A glutamate set on a strand among largely hydrophobic neighbours is the most distinctive residue of this site. The target is a DUF192 domain-containing protein from Alloalcanivorax marinus, and the binder is a nanobody, numbered sequentially rather than by an antibody scheme. Every structure and binding effect here, however believable, is computed and not measured.

Target sequence: MGDPQRPVRVEVASTPEQRARGLMERDRLAADAGMLFRFDPPAPAEQGFYMYRTRIPLDIAFLDADGRILDIQTMTPCDSRVAVLCRVYRPGQGYHQALEVNAGYFQRHGIRPGDRVHPARGDTCR

Starting nanobody: EVQLVESGGGLVQPGGSLRLSCAASGRTSSFNYMGWYRQAPGKGRELVAGIDIRDGGTGYADSVKGRFTISRDNAKNTLYLQMNSLRPEDTAVYYCAFLNVDPHVYNPNALKYWGQGTLVTVSS

Structure prediction before any mutation:
Amino acid sequence: MGDPQRPVRVEVASTPEQRARGLMERDRLAADAGMLFRFDPPAPAEQGFYMYRTRIPLDIAFLDADGRILDIQTMTPCDSRVAVLCRVYRPGQGYHQALEVNAGYFQRHGIRPGDRVHPARGDTCR
Amino acid sequence: EVQLVESGGGLVQPGGSLRLSCAASGRTSSFNYMGWYRQAPGKGRELVAGIDIRDGGTGYADSVKGRFTISRDNAKNTLYLQMNSLRPEDTAVYYCAFLNVDPHVYNPNALKYWGQGTLVTVSS
């Protein structure tokens, strides 16, 4: 993840049901853990993420097909009882993947747009 | 197939009240959210109020909190919007909508049904 010594252990969300669940209703996420969202076909620029029922703040990196980071945003929990009233976090361009991690993770490790997320082995990304 | 018909719009003075109704017919069981949206001339539609059908939770845009109340009558298959303390800025065509919403991934192409709209004008 920009730092070659810091792999991220990810759960992969590839199905509509896995993506809809996301990291909702978790009280914590381990420091080097995350969730990788995959979209086939690719997500259009207008598609984004809600923080509905997400209890912890997260960073999100939007990725192209090759794992290049297109945009990074910090997302805060939404306390609305109705998802459609939550803020939508979107990069403003099409993307193939998104990686959610604990808030502050990308800044702490010096990871910026243009850096590349590489699959390592199994459910780990670098 | 779902049909949505709004009613209750009209001309009202600032500070006044209106109650909008949305009558639904057809197959409504596949939707997980109902809502009221509004569209002022030359602007996009914005969400005003919504109900999550699963738990009955309600939510409101900041611009209408404390003034508008969304409710439903399941027996009549009808959605309501009580609008109090109306302001000129509330002038718009109001639409009800039934939605199938992914709670984590916003999809602009997700299934939505709209009514034809009802005009609310708030003016002296």
């Amino acid at each position: 993840m920009g730092d070659p010594q810091r792999p991220v252990r990810v759960e992969v969300a590839s199905t509509p049901e896995q993506r809809a669940r996301g990291l909702m209703e978790r009280d914590r996420l381990a420091a080097d853990a995350g969730m990788l969202f995959r979209f086939d076909p690719p997500a259009p620029a207008e598609q984004g993420f809600y923080m509905y029922r997400t209890r912890i703040p997260l960073d999100i990196a939007f990725l192209d097909a090759d794992g290049r980071i297109l945009d990074i945003q910090t997302m805060t929990p939404c306390d609305s009882r109705v998802a459609v009233l939550c803020r939508v976090y979107r990069p403003g361009q099409g993307y193939h993947q998104a990686l959610e991690v604990n808030a502050g993770y990308f800044q702490r490790h010096g990871i910026r747009p243009g850096d590349r997320v590489h699959p390592a082995r199994g459910d780990t990304c670098r | 197939e779902v049909q949505l018909v709004e009613s209750g719009g009209g001309l009202v003075q600032p500070g006044g009240s209106l109650r909008l109704s949305c009558a639904a017919s057809g197959r409504t069981s596949s939707f997980n959210y109902m809502g009221w949206y509004r569209q002022a001339p030359g602007k996009g539609r914005e969400l005003v109020a919504g109900i999550d059908i699963r738990d009955g939770g309600t939510g409101y845009a900041d611009s209408v909190k404390g003034r508008f109340t969304i409710s439903r009558d399941n027996a009549k298959n009808t959605l309501y919007l009580q609008m109090n303390s109306l302001r000129p800025e509330d002038t718009a065509v109001y639409y009800c909508a039934f939605l199938n919403v992914d709670p984590h991934v916003y999809n602009p192409n997700a299934l939505k049904y709209w009514g034809q709209g009802t005009l609310v004008t708030v003016s002296s």

The starting nanobody, our first baseline, works mainly through CDR3. Its His104 lies against target Ala20, Gly22, Phe37 and Phe49, and hydrogen-bonds to that glutamate, Glu100, and to the backbone of target Tyr50.

We begin with glycine in place of Tyr33 in CDR1, asparagine in place of His104 and phenylalanine in place of Tyr106 in CDR3. Predicted affinity is much lower. Tyr33 originally touches target Val82, and Tyr106 rests on target Tyr50 and Val88. The variant has no reliable pose, so no single mutation can be blamed.

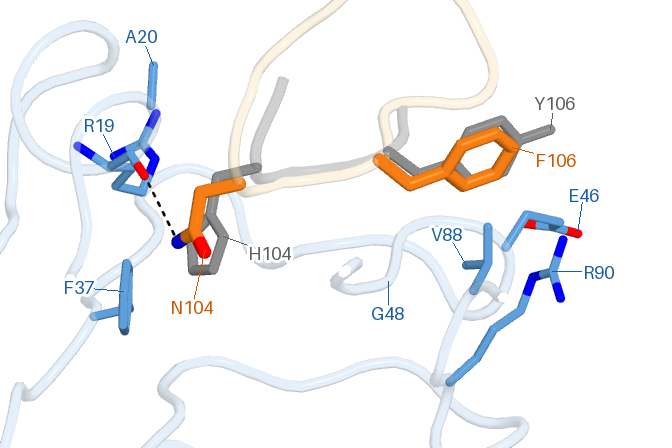
Asparagine at 104 and phenylalanine at 106 near target Ala20, Phe37 and Val88, with old side chains gray, new ones orange and target residues blue. Each close-up shows one of several predicted models, with close polar atoms joined by dashes; a bond that most other predictions lack is treated as absent in the text.

The next design has phenylalanine in place of Tyr33, His104 and Tyr106 alike. Computed binding goes down sharply, again without a trustworthy pose. All three positions keep a ring but lose their polar groups; at 104, that may matter because phenylalanine cannot hydrogen-bond to target Glu100.

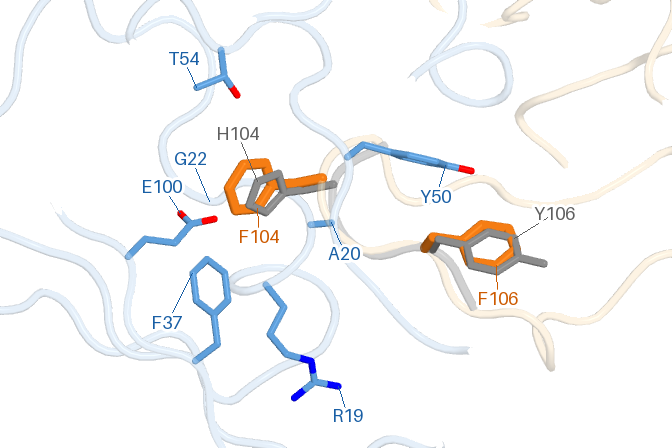
Phenylalanines at 104 and 106, with target Ala20, Phe37, Tyr50 and Glu100.

Histidine in place of Val105, with valine in place of Tyr106, is predicted to bind far worse. Val105 normally nestles against target Arg19, Phe39, Gln47 and Phe49. A polar ring may fit poorly there, and valine has less reach than tyrosine, but no dependable pose is available to check either idea.

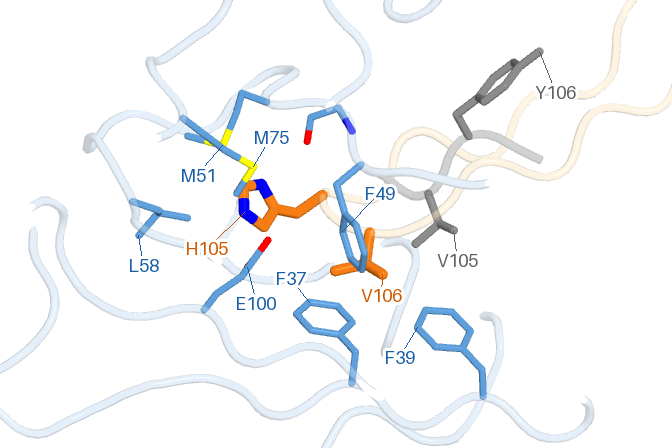
Histidine at 105 and valine at 106, laid onto the baseline pose near target Phe37, Phe39, Phe49 and Tyr50.

Phenylalanine in place of Val101 and threonine in place of His104 are together computed to be strongly unfavorable. The pose is again uncertain. The new ring could crowd target Val84, which Val101 touches, and threonine is probably too short to reach target Glu100.

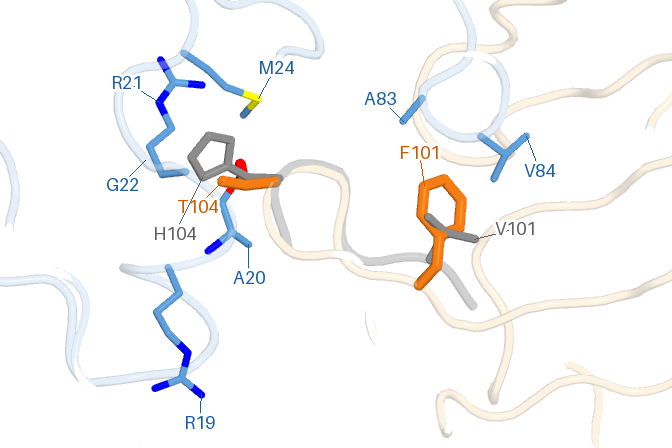
Phenylalanine at 101 and threonine at 104, with target Ala20, Gly22 and Val84.

Valine in place of Tyr33, on its own, is predicted to boost binding. The tyrosine lies against target Val82, whereas valine only brushes Val82 and Val84, and binder Pro103 gains contact with target Met24. Perhaps a compact hydrophobic side chain lets CDR3 settle more closely. This design becomes the baseline.

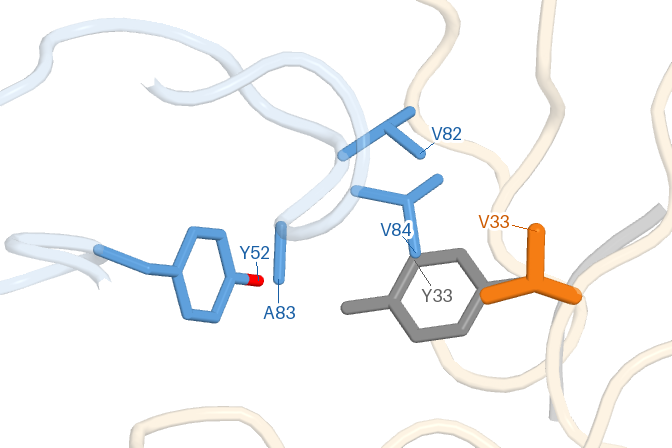
Valine at 33 beside target Tyr52, Val82 and Val84.

With glycine in place of Tyr106, predicted affinity is far lower. The backbone hydrogen bond to target Gly48 survives, but packing against target Tyr50 and Val88 disappears, and binder Pro108 leaves target Glu46 and Gln47. New contacts by binder residues 101, 104 and 105 do not compensate. The ring likely both covers hydrophobic surface and steadies the loop.

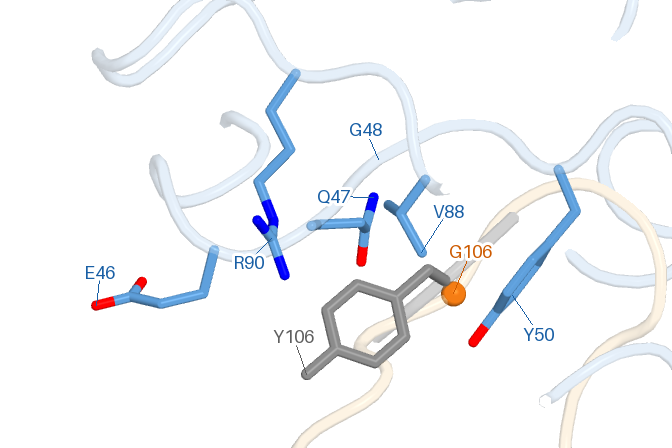
Glycine at 106, with target Gly48, Tyr50 and Val88.

Now take isoleucine in place of Thr58 in CDR2 and arginine in place of His104. Computed binding goes up. Position 58 only grazes target Arg81 and Val82 either way. Arginine gives up contact with target Gly22, Phe37 and Phe49, and binder Val105 loses target Arg19. However, arginine keeps the bonds to the target's Tyr50 backbone, reaches Met24 and turns the hydrogen bond with Glu100 into a salt bridge. That charge pairing is the likelier cause, though it is not isolated. Both mutations enter the baseline.

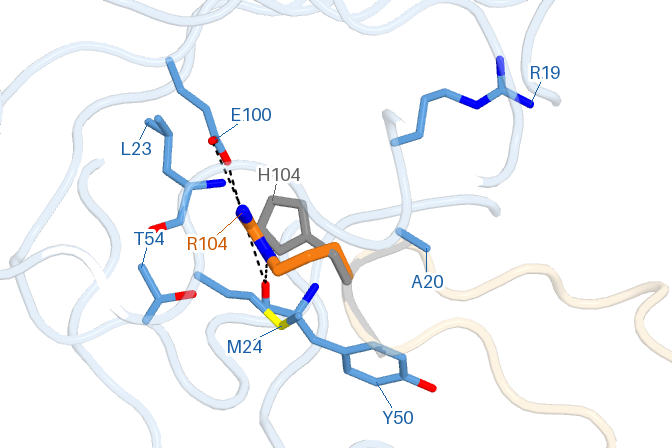
Arginine at 104 among target Ala20, Met24, Tyr50 and Glu100.

Arginine in place of Ile58, with phenylalanine in place of Tyr106, leaves predicted affinity about the same. Position 58 remains marginal, and phenylalanine reproduces the tyrosine's contacts with target Glu46, Gly48, Tyr50 and Val88. The hydroxyl seems dispensable, which suggests the first two designs suffered from their other mutations. The baseline stays.

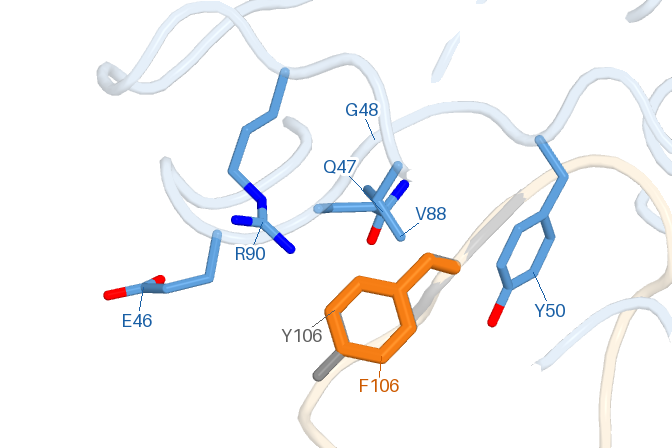
Phenylalanine at 106 beside target Glu46, Tyr50 and Val88.

A design with serine in place of Gly57 in CDR2 and tyrosine in place of Arg104 is predicted to bind worse. Serine makes firmer contact with target Arg81. Tyrosine touches more of the pocket, including target Leu23, Phe37 and Phe49, but offers Glu100 only a hydrogen bond, while binder Pro103 loses target Ala20. Charge may count for more than extra packing here, although the serine could also contribute.

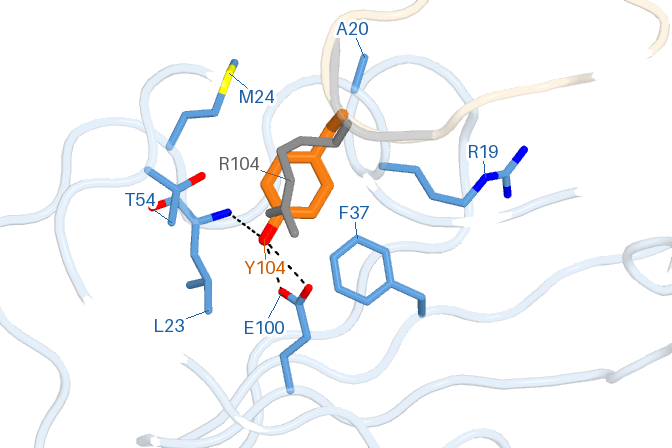
Tyrosine at 104 among target Leu23, Met24, Phe37 and Glu100.

Isoleucine in place of Gly50 in CDR2, plus tryptophan in place of Leu99 in CDR3, is predicted to diminish binding. Isoleucine now presses on target Val82 and Val84, but tryptophan hardly meets Val84, which leucine covered. Binder Asp55 gains a hydrogen bond to target Tyr52, yet framework Leu47 loses target Val84 and Leu85. The added bulk seems to displace existing contacts.

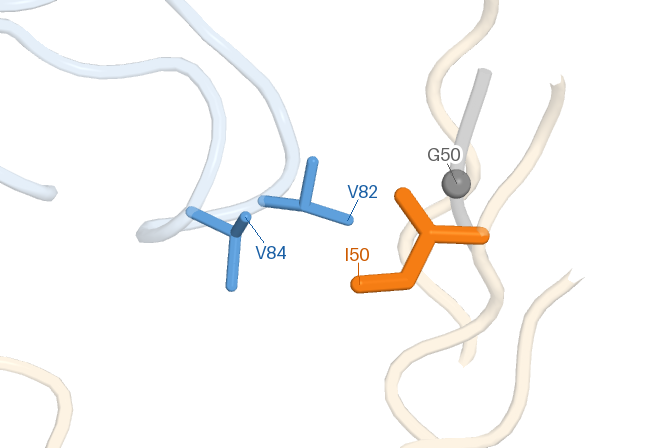
Isoleucine at 50 beside target Val82 and Val84.

Next come methionine in place of Gly59 in CDR2 and glutamate in place of Tyr106. Computed binding goes down steeply, and no credible pose emerges. Glutamate would bring a negative charge to a partly hydrophobic surface near target Glu46. Methionine might also crowd target Val82 and Leu85, which the glycine skims.

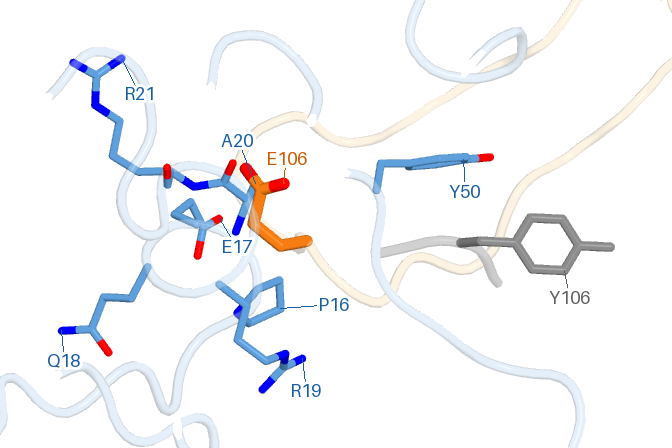
Glutamate at 106, laid onto the baseline pose, with target Arg19, Ala20 and Tyr50.

Consider asparagine in place of Asp52 in CDR2, serine in place of Asp102 and isoleucine in place of Val105. Predicted affinity is higher. Asparagine hydrogen-bonds to target Tyr52, which the aspartate scarcely touched, while serine eases away from target Ala20. Isoleucine keeps target Gln47 and Phe49 and extends to Arg19 and Phe39, plausibly filling that space better. Credit cannot be divided, and all three join the baseline.

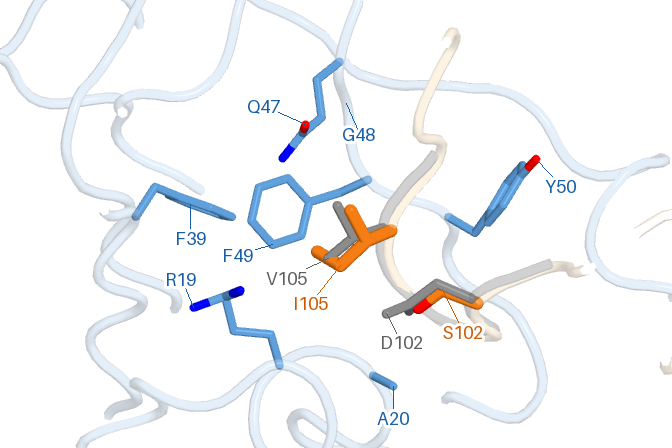
Serine at 102 and isoleucine at 105, with target Arg19, Ala20, Phe39 and Phe49.

With aspartate in place of Asn107 and leucine in place of Ala110, both in CDR3, computed binding is essentially unchanged. Position 107 loses a faint contact with target Gln47, and position 110 has no lasting contact in either form. Neither mutation is kept.

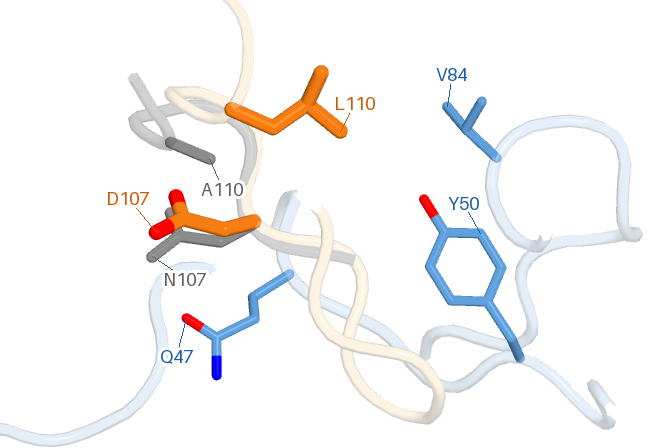
Aspartate at 107 and leucine at 110, with target Gln47, Tyr50 and Val84.

Glycine in place of Ser30 in CDR1, aspartate in place of Asn107 and proline in place of Leu111 in CDR3 are computed to be roughly neutral. Positions 30 and 111 stay clear of the target, and 107 still skims target Gln47. Binder Asn52 loses its hydrogen bond to target Tyr52, so that bond may be worth little alone. The baseline holds.

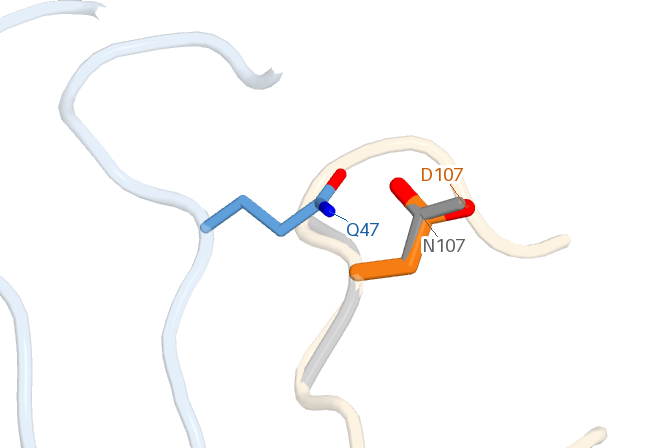
Aspartate at 107 near target Gln47.

Serine in place of Asp55 in CDR2, isoleucine in place of Leu99 and methionine in place of Ile105 give lower predicted affinity. Methionine preserves the contacts at 105. Serine, however, forfeits the salt bridge with target Arg53, position 99 loses target Val84, and the Asn52 hydrogen bond goes too. These losses are the probable cause.

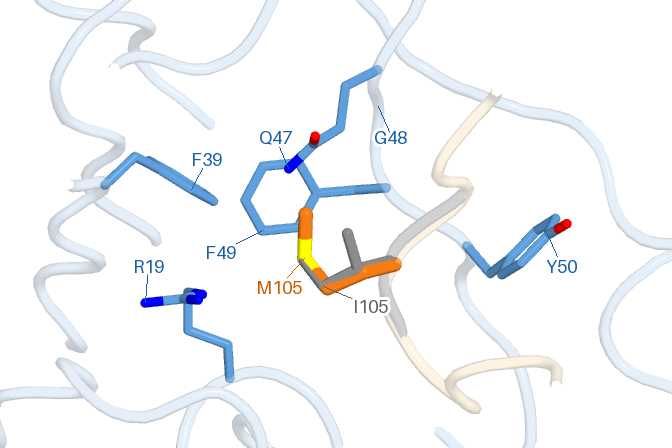
Methionine at 105 among target Arg19, Phe39, Gln47 and Phe49.

The best design overall carries Val33, Asn52, Ile58, Ser102, Arg104 and Ile105. It is predicted to bind far better than the start, with a confidently modelled interface.

Final sequence: EVQLVESGGGLVQPGGSLRLSCAASGRTSSFNVMGWYRQAPGKGRELVAGINIRDGGIGYADSVKGRFTISRDNAKNTLYLQMNSLRPEDTAVYYCAFLNVSPRIYNPNALKYWGQGTLVTVSS

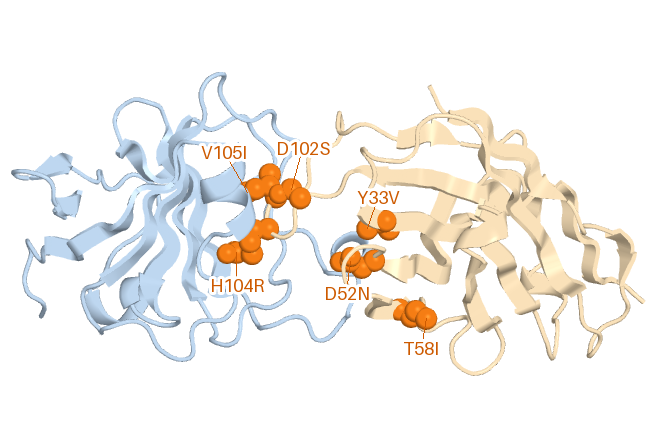
The final complex, with the target pale blue, the binder pale orange and side chains that differ from the start as orange spheres.

For this target, the predictions favor a CDR3 that hydrogen-bonds to the backbone of target Gly48 and Tyr50, with binder positions 104 to 106 carrying the interface. They prefer arginine at 104 to pair with target Glu100, an aliphatic side chain such as isoleucine at 105 against target Phe39 and Phe49, and an aromatic ring at 106 over target Tyr50 and Val88. Around that core, they favor aspartate at 55 opposite target Arg53, and modest hydrophobic residues (binder Val33, Leu47, Leu99 and Val101) on the patch formed by target Val82, Val84 and Leu85. Binder positions 30, 58, 107, 110 and 111 appear tolerant. The predictions argue most directly against removing the ring at 106 and, from combined mutations only, against adding bulk beside the valine patch or giving up either salt bridge.